The binder covered a mixed surface on SsgA, a sporulation and cell division protein from Kitasatospora: a leucine-rich helix near the C-terminus, plus neighbouring strands and loops dotted with aromatic and acidic side chains. Nothing here was measured experimentally; both the structures and the binding effects were computed.

Target sequence: MNPEEAPGEPQVPPQRDSAVRVVRYLVLEVVVAPGLHVPVVARLRYGADEPYTVHLDSHVDLPDPVIWSLSRDVLLAGLTRPAGFGDMSVAPGHGPDRGHLLLALRGEEADALLRLPARTLRDFLRRTECVVPVGCEQEHVDLDGLVERLLREDDDGDGG

Starting minibinder, 63 residues with three helices: MRYRGLSEEEKRELLKRFVEIIREAKRIGGRELARKVLEFMLKYPFNRGQAELLREIYKRLRR

Folding the sequences together gives this model.
């Protein structure tokens, strides 16, 4: 057992749902040009406090880390078929990309095309489903309350 | 590479668009449709700007 160098942390039981998190480090590849792939150490994160969202963090010695907030539902669908909305599209790889998930993300300076091991992502997503099953996300978000707050705060009503 | 492009004014404009969508959903199908549309928006943000704003919405709920 590798001590987190903080043996007391497993003994902090007063934390409720905020302590239930899924984290997975992985090496993914950024496709910077045809046939030119750059390995990047990255991290997937999920917590019940944001039950619809998977965070993908890039941890490289570059000027700025890149953080993406990705739809869990789109990632799940992308394991078996192309899926996406707007700036995010996900699809299983073909031929030489078999066994990988291709994640296309649009940025302001450049698009990013990432190759992730499909098995790693699938295992991570299954762990997120143990924390919050698909279809149960609304139990962690007061959607009715948020609707009411949004409509009250924008009583200007002029829709711009 | 950094992505922090949304200004406070751009966030305000996007929020107004979100509110218009939710208000129309409520007019068409009541509280139930408005809730479903909001959940859809939380599940499927179109871009980083929408994702960023939706995280602010999360923060308001957790307050």
């Amino acid at each position: 057992m590798n001590p987190e160098e903080a043996p007391g942390e497993p003994q902090v039981p007063p934390q409720r749902d905020s302590a239930v998190r899924v984290v997975r480090y992985l090496v993914l590849e950024v496709v910077v040009a045809p046939g030119l792939h750059v390995p990047v150490v990255a991290r997937l994160r999920y917590g019940a406090d944001e039950p619809y969202t998977v965070h993908l963090d890039s941890h490289v010695d570059l000027p700025d880390p890149v953080i993406w907030s990705l739809s869990r539902d789109v990632l799940l669908a992308g394991l078996t078929r192309p899926a996406g909305f707007g700036d995010m599209s996900v699809a299983p790889g073909h031929g030489p990309d078999r066994g990988h998930l291709l994640l296309a993300l649009r940025g302001e300076e450049a698009d990013a095309l990432l190759r992730l091991p499909a098995r790693t992502l699938r295992d991570f997503l299954r762990r997120t489903e143990c924390v919050v099953p698909v279809g149960c996300e609304q139990e962690h978000v007061d959607l009715d309350g948020l609707v009411e707050r949004l409509l009250r705060e924008d009583d200007d009503g002029d829709g711009g | 590479m950094r992505y922090r492009g949304l200004s406070e004014e751009e966030k305000r404009e996007l929020l107004k668009r979100f509110v218009e969508i939710i208000r129309e959903a409520k007019r068409i199908g009541g509280r139930e449709l408005a809730r479903k549309v909001l959940e859809f928006m939380l599940k499927y943000p179109f871009n980083r700007g929408q994702a960023e704003l939706l995280r602010e919405i999360y923060k308001r709920l957790r307050r």

Each mutant carried one swap in the working design, meaning the best binder up to that point. Only predicted improvements were kept.

## Tyr58Arg

Placed in the starting design, Tyr58Arg seemed unfavorable to predicted binding. Tyr58, in helix 3, had rested against target Glu50. Arginine might look a natural partner for that acid, but the mutant gave no reliable pose, suggesting that the ring's packing mattered more.

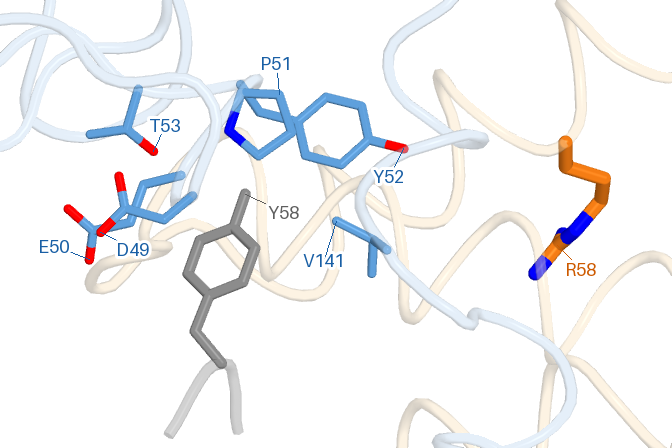
Tyr58Arg overlaid on the earlier pose, with the old side chain gray, the new one orange, and target residues including Glu50, Pro51 and Val141 blue. Each close-up shows one of several predicted models, with close polar atoms joined by dashes; the discussion ignores those that don't recur across predictions.

## Leu61Tyr

With Leu61Tyr, predicted binding diminished. This helix 3 leucine had touched target Asp142 and Leu146. The mutant could not be placed confidently, so the cause stayed unclear.

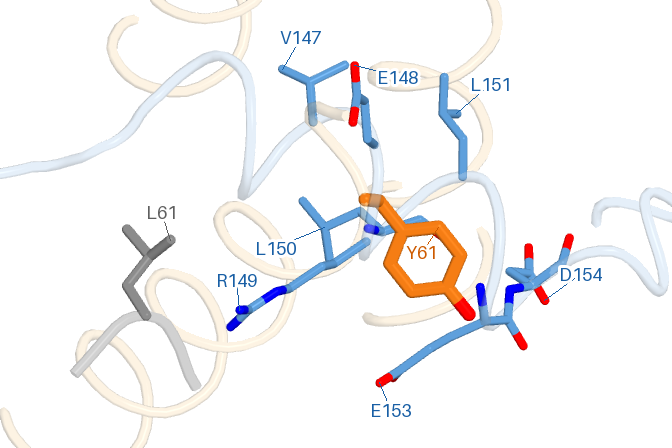
Leu61Tyr overlaid on the earlier pose, near target Arg149, Leu150 and Glu153.

## Lys43Leu

The Lys43Leu mutant's affinity was estimated to be lower than the working design's. From helix 2, Lys43 had packed against target Tyr52, made a backbone hydrogen bond with Ser71 and formed a salt bridge with Asp73. No dependable pose emerged, but losing the charge pair was a plausible cost.

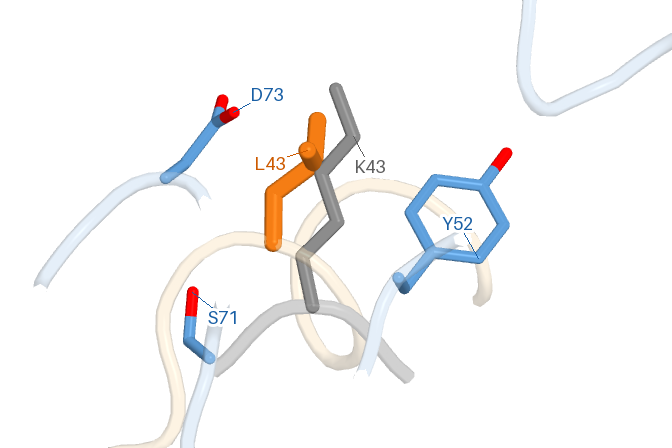
Lys43Leu beside target Tyr52, Ser71 and Asp73.

## Gly5Asp

After Gly5Asp, the computed affinity was lower. This loop glycine had no lasting contact with the target, and the mutant's placement was uncertain, so contacts did not explain the loss.

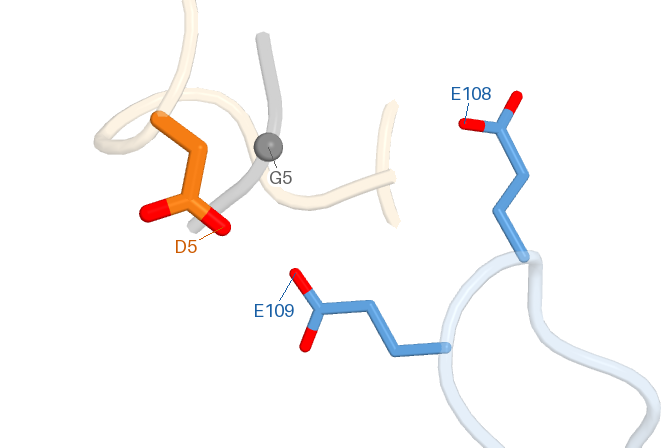
Gly5Asp with target Glu108 and Glu109.

## Arg35Leu

Built from the working design, Arg35Leu was predicted to be by far the weaker binder. Arg35, in helix 2, had lain against target Leu143 while forming a salt bridge with Asp144. The mutant had no convincing pose. Leucine could mimic arginine's greasy stem but not its charged tip, which probably mattered at this acidic edge.

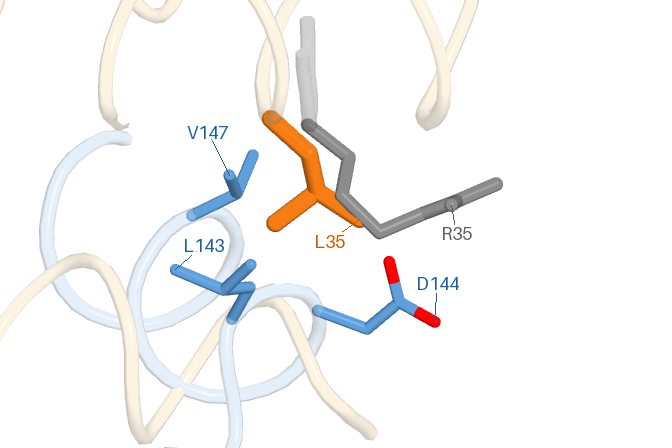
Arg35Leu overlaid on the earlier pose, with target Leu143, Asp144 and Val147.

## Lys43Arg

In terms of predicted binding, Lys43Arg was neither a gain nor a loss. Arginine kept lysine's contacts with target Tyr52, Ser71 and Asp73 and added a salt bridge to Glu137. Either long, positive side chain apparently served, and lysine stayed.

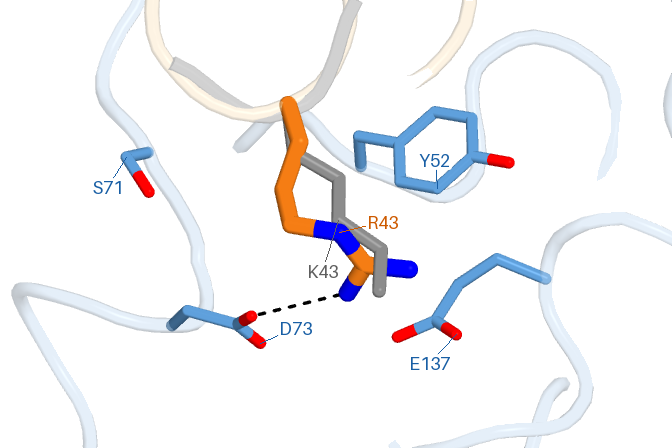
Lys43Arg among target Tyr52, Ser71, Asp73 and Glu137.

## Arg60Tyr

Arg60Tyr seemed inconsequential for modelled binding. In helix 3, Arg60 had made a backbone hydrogen bond with target Arg149 and a salt bridge with Glu153. Tyrosine instead lay against Leu146, Leu150 and Glu153, hydrogen bonding to the last, while binder Phe40 lost touch with target Phe85. The gains and losses may have cancelled.

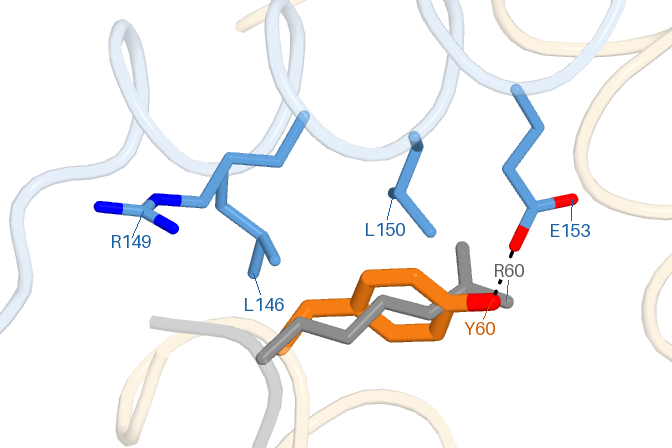
Arg60Tyr with target Leu146, Arg149, Leu150 and Glu153.

## Phe46Ile

With Phe46Ile, predicted binding was preserved. Phe46, in the loop between helices 2 and 3, had leaned on target Phe85 and shared a backbone-to-backbone hydrogen bond with Asp87. Isoleucine kept only the hydrogen bond, so the aromatic contact looked dispensable.

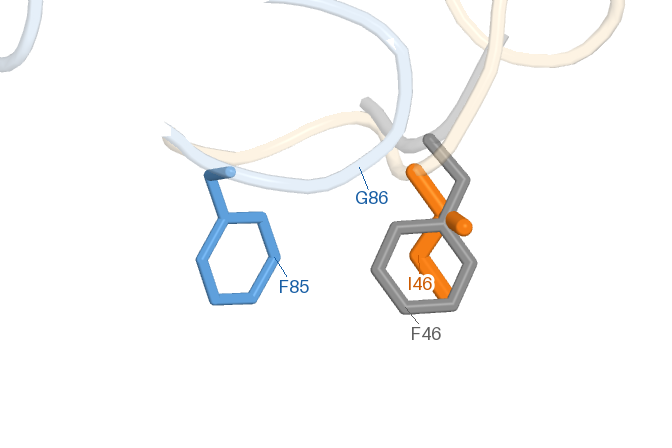
Phe46Ile near target Phe85 and Gly86.

## Lys43Pro

The affinity of Lys43Pro was estimated to be far below the working design's. No trustworthy pose was found. Like leucine, proline removed the charge facing target Asp73, but it may also have distorted the end of helix 2 and the backbone hydrogen bond with target Ser71, which would explain the larger drop.

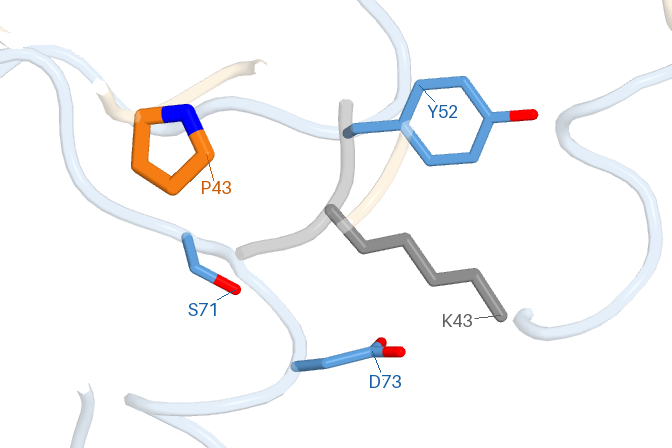
Lys43Pro overlaid on the earlier pose, beside target Tyr52, Ser71 and Asp73.

## Phe46Lys

After Phe46Lys, predicted affinity was higher, and the swap entered the working design. Lysine gave up the packing against target Phe85 but held the backbone bond to Asp87, and binder Arg48 gained a hydrogen bond to the backbone of target Ile67. Isoleucine had shed the same packing without benefit, so positive charge near Asp87 may have helped, although no salt bridge appeared.

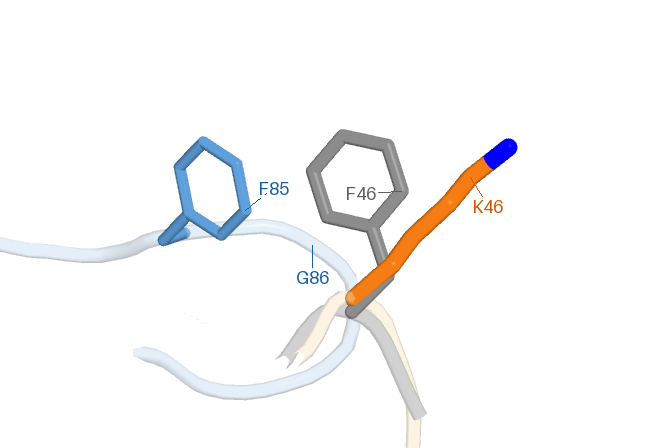
Phe46Lys near target Phe85 and Gly86.

## Lys46Leu

Made from the updated working design, Lys46Leu was computed to be the weaker binder. Leucine retained the bond to target Asp87 and restored contact with Phe85, while binder Arg55 gained a hydrogen bond to target Ser69. These additions apparently did not make up for losing lysine's charge.

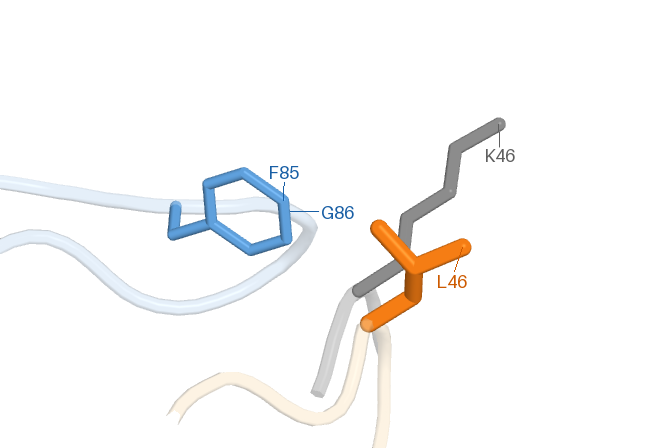
Lys46Leu with target Phe85 and Gly86.

## Arg2Ile

For predicted binding, Arg2Ile was neither a step forward nor a step back. Arg2, in the N-terminal loop, had only grazed target Glu109, and isoleucine found no steady partner, so little seemed to be at stake.

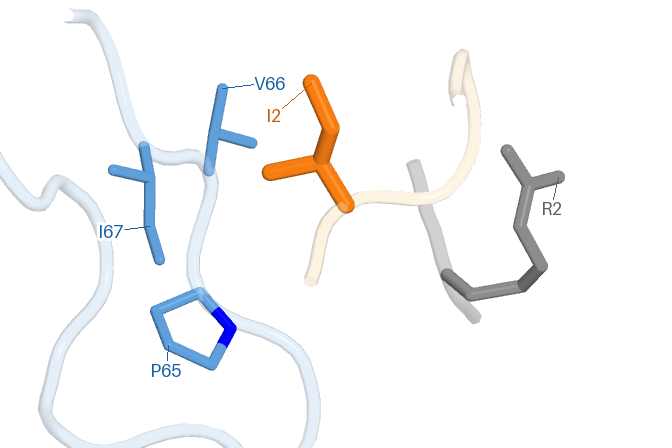
Arg2Ile, with the old binder overlaid on the new pose, near target Pro65, Val66 and Ile67.

## Leu61Tyr alongside Lys46

Placed in the design that now carried Lys46, Leu61Tyr seemed to make no difference to predicted binding. Here Leu61 touched target Leu146 and Arg149, with a backbone hydrogen bond to the latter. Tyrosine kept all this and added a hydrogen bond to Glu153. The same swap had been unfavorable earlier, so its effect perhaps depended on how helix 3 was seated.

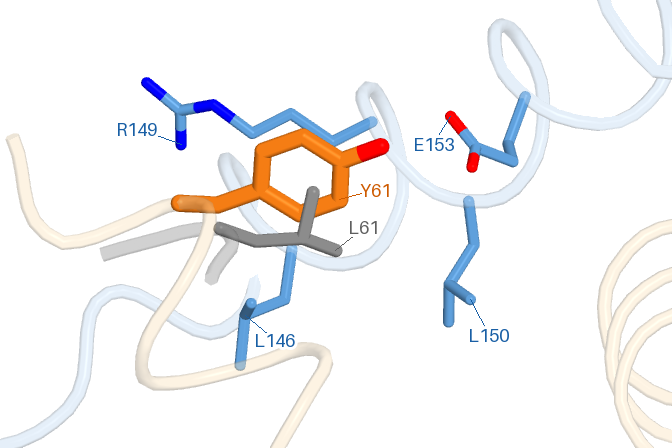
Leu61Tyr with target Leu146, Arg149, Leu150 and Glu153.

## Ala51Leu

With Ala51Leu, modelled binding diminished. Ala51, in helix 3, had just brushed target Ser69, whereas leucine pressed against Ser69 and Leu70. Some contacts formed nearby, but binder Tyr44 lost its hydrogen bond to target Asp73 and its packing against Val74, and binder Phe40 left target Phe85. The added bulk probably shifted that neighbouring patch.

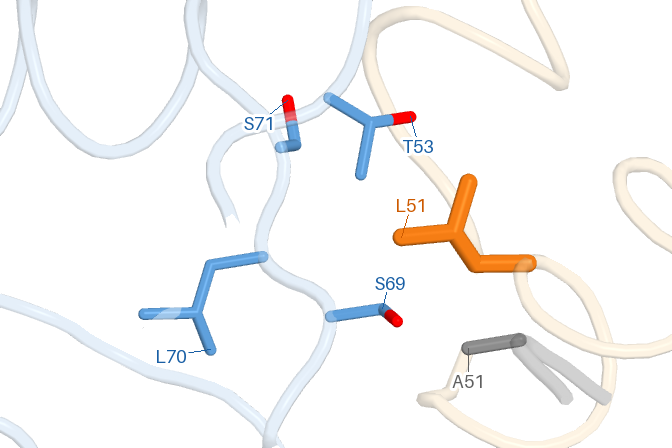
Ala51Leu among target Thr53, Ser69, Leu70 and Ser71.

## Ile57Val

The Ile57Val mutant's affinity was estimated to be higher than the working design's, and the swap was kept. Trimming this helix 3 side chain reduced its contact with target Leu150 to a light touch, while binder Arg23, in helix 1, regained contact with target Leu151. The smaller residue may have let the helices settle better against the target.

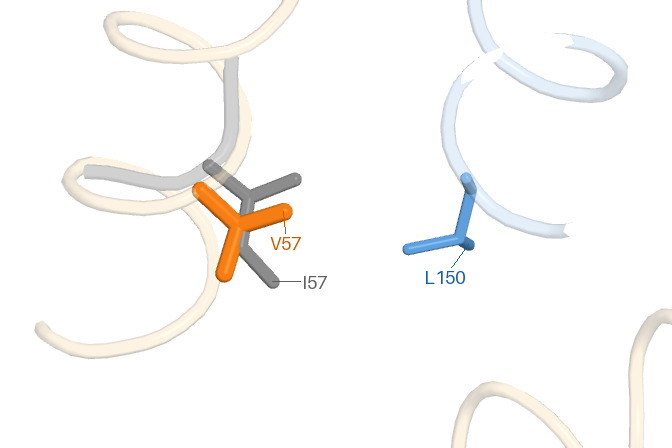
Ile57Val beside target Leu150.

## Arg31Gln

After Arg31Gln, the computed affinity was higher, and this swap was also carried forward. Arg31, in helix 2, had merely rested against target Asp144. Glutamine hydrogen bonded to both that residue's side chain and its backbone, suggesting that a well-placed amide was worth more than a loosely placed charge. Elsewhere, binder Arg55 no longer sat near the like-charged target Arg45, and binder Leu61 lost its backbone bond with target Arg149.

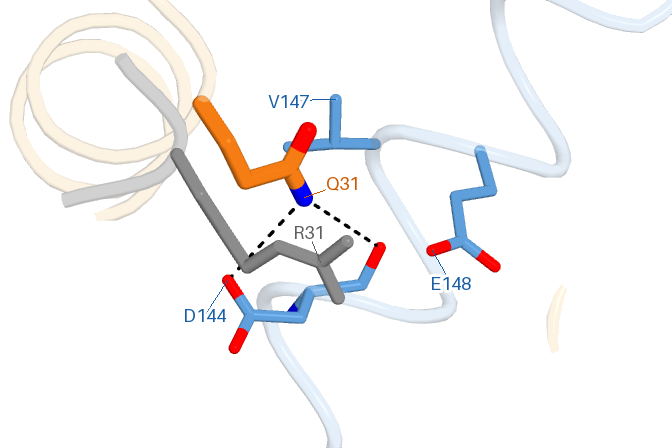
Arg31Gln with target Asp144, Val147 and Glu148.

## The resulting design

The best design combined Phe46Lys, Ile57Val and Arg31Gln. It was predicted to bind far better than the start, with a confidently modelled interface.

Final sequence: MRYRGLSEEEKRELLKRFVEIIREAKRIGGQELARKVLEFMLKYPKNRGQAELLREVYKRLRR

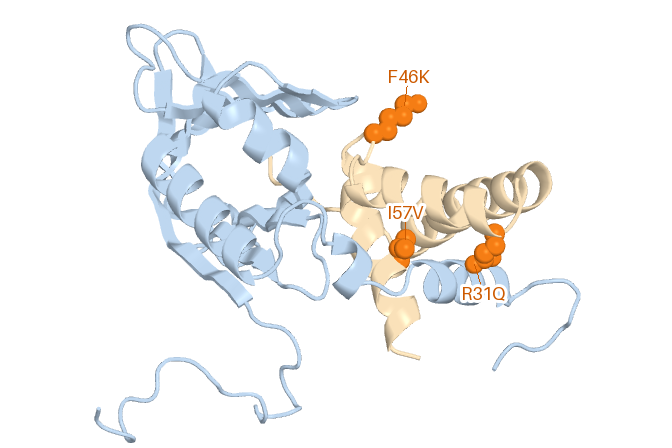
The whole final complex, with the target pale blue, the binder pale orange, and binder Gln31, Lys46 and Val57 as orange spheres.

## What this surface wanted

The predictions favored nonpolar cover for target Leu143, Leu146, Val147, Leu150 and Leu151, supplied by binder Phe18, Val19, Ile22, Ala34, Leu38, Val57 and Leu61. Beside that patch, binder Glu39 and Leu42 held target Tyr52, and binder Tyr44 engaged target Asp73, Val74 and Phe85. Most of these positions were never swapped, so their roles rested on the models alone.

Around the acidic rim, the preferred binder residues were glutamine at 31 and arginine at 35 for target Asp144, lysine or arginine at 43 for target Asp73, and lysine at 46, whose backbone paired with target Asp87. In helix 3, the predictions favored a small residue at 51, valine over isoleucine at 57, and tyrosine over arginine at 58.

The swaps to avoid were leucine in place of the positive residues at 35, 43 and 46, proline at 43, aspartate at 5 and extra bulk at 51. Added contacts alone were a poor guide, so each swap had to be judged by what happened across the whole interface.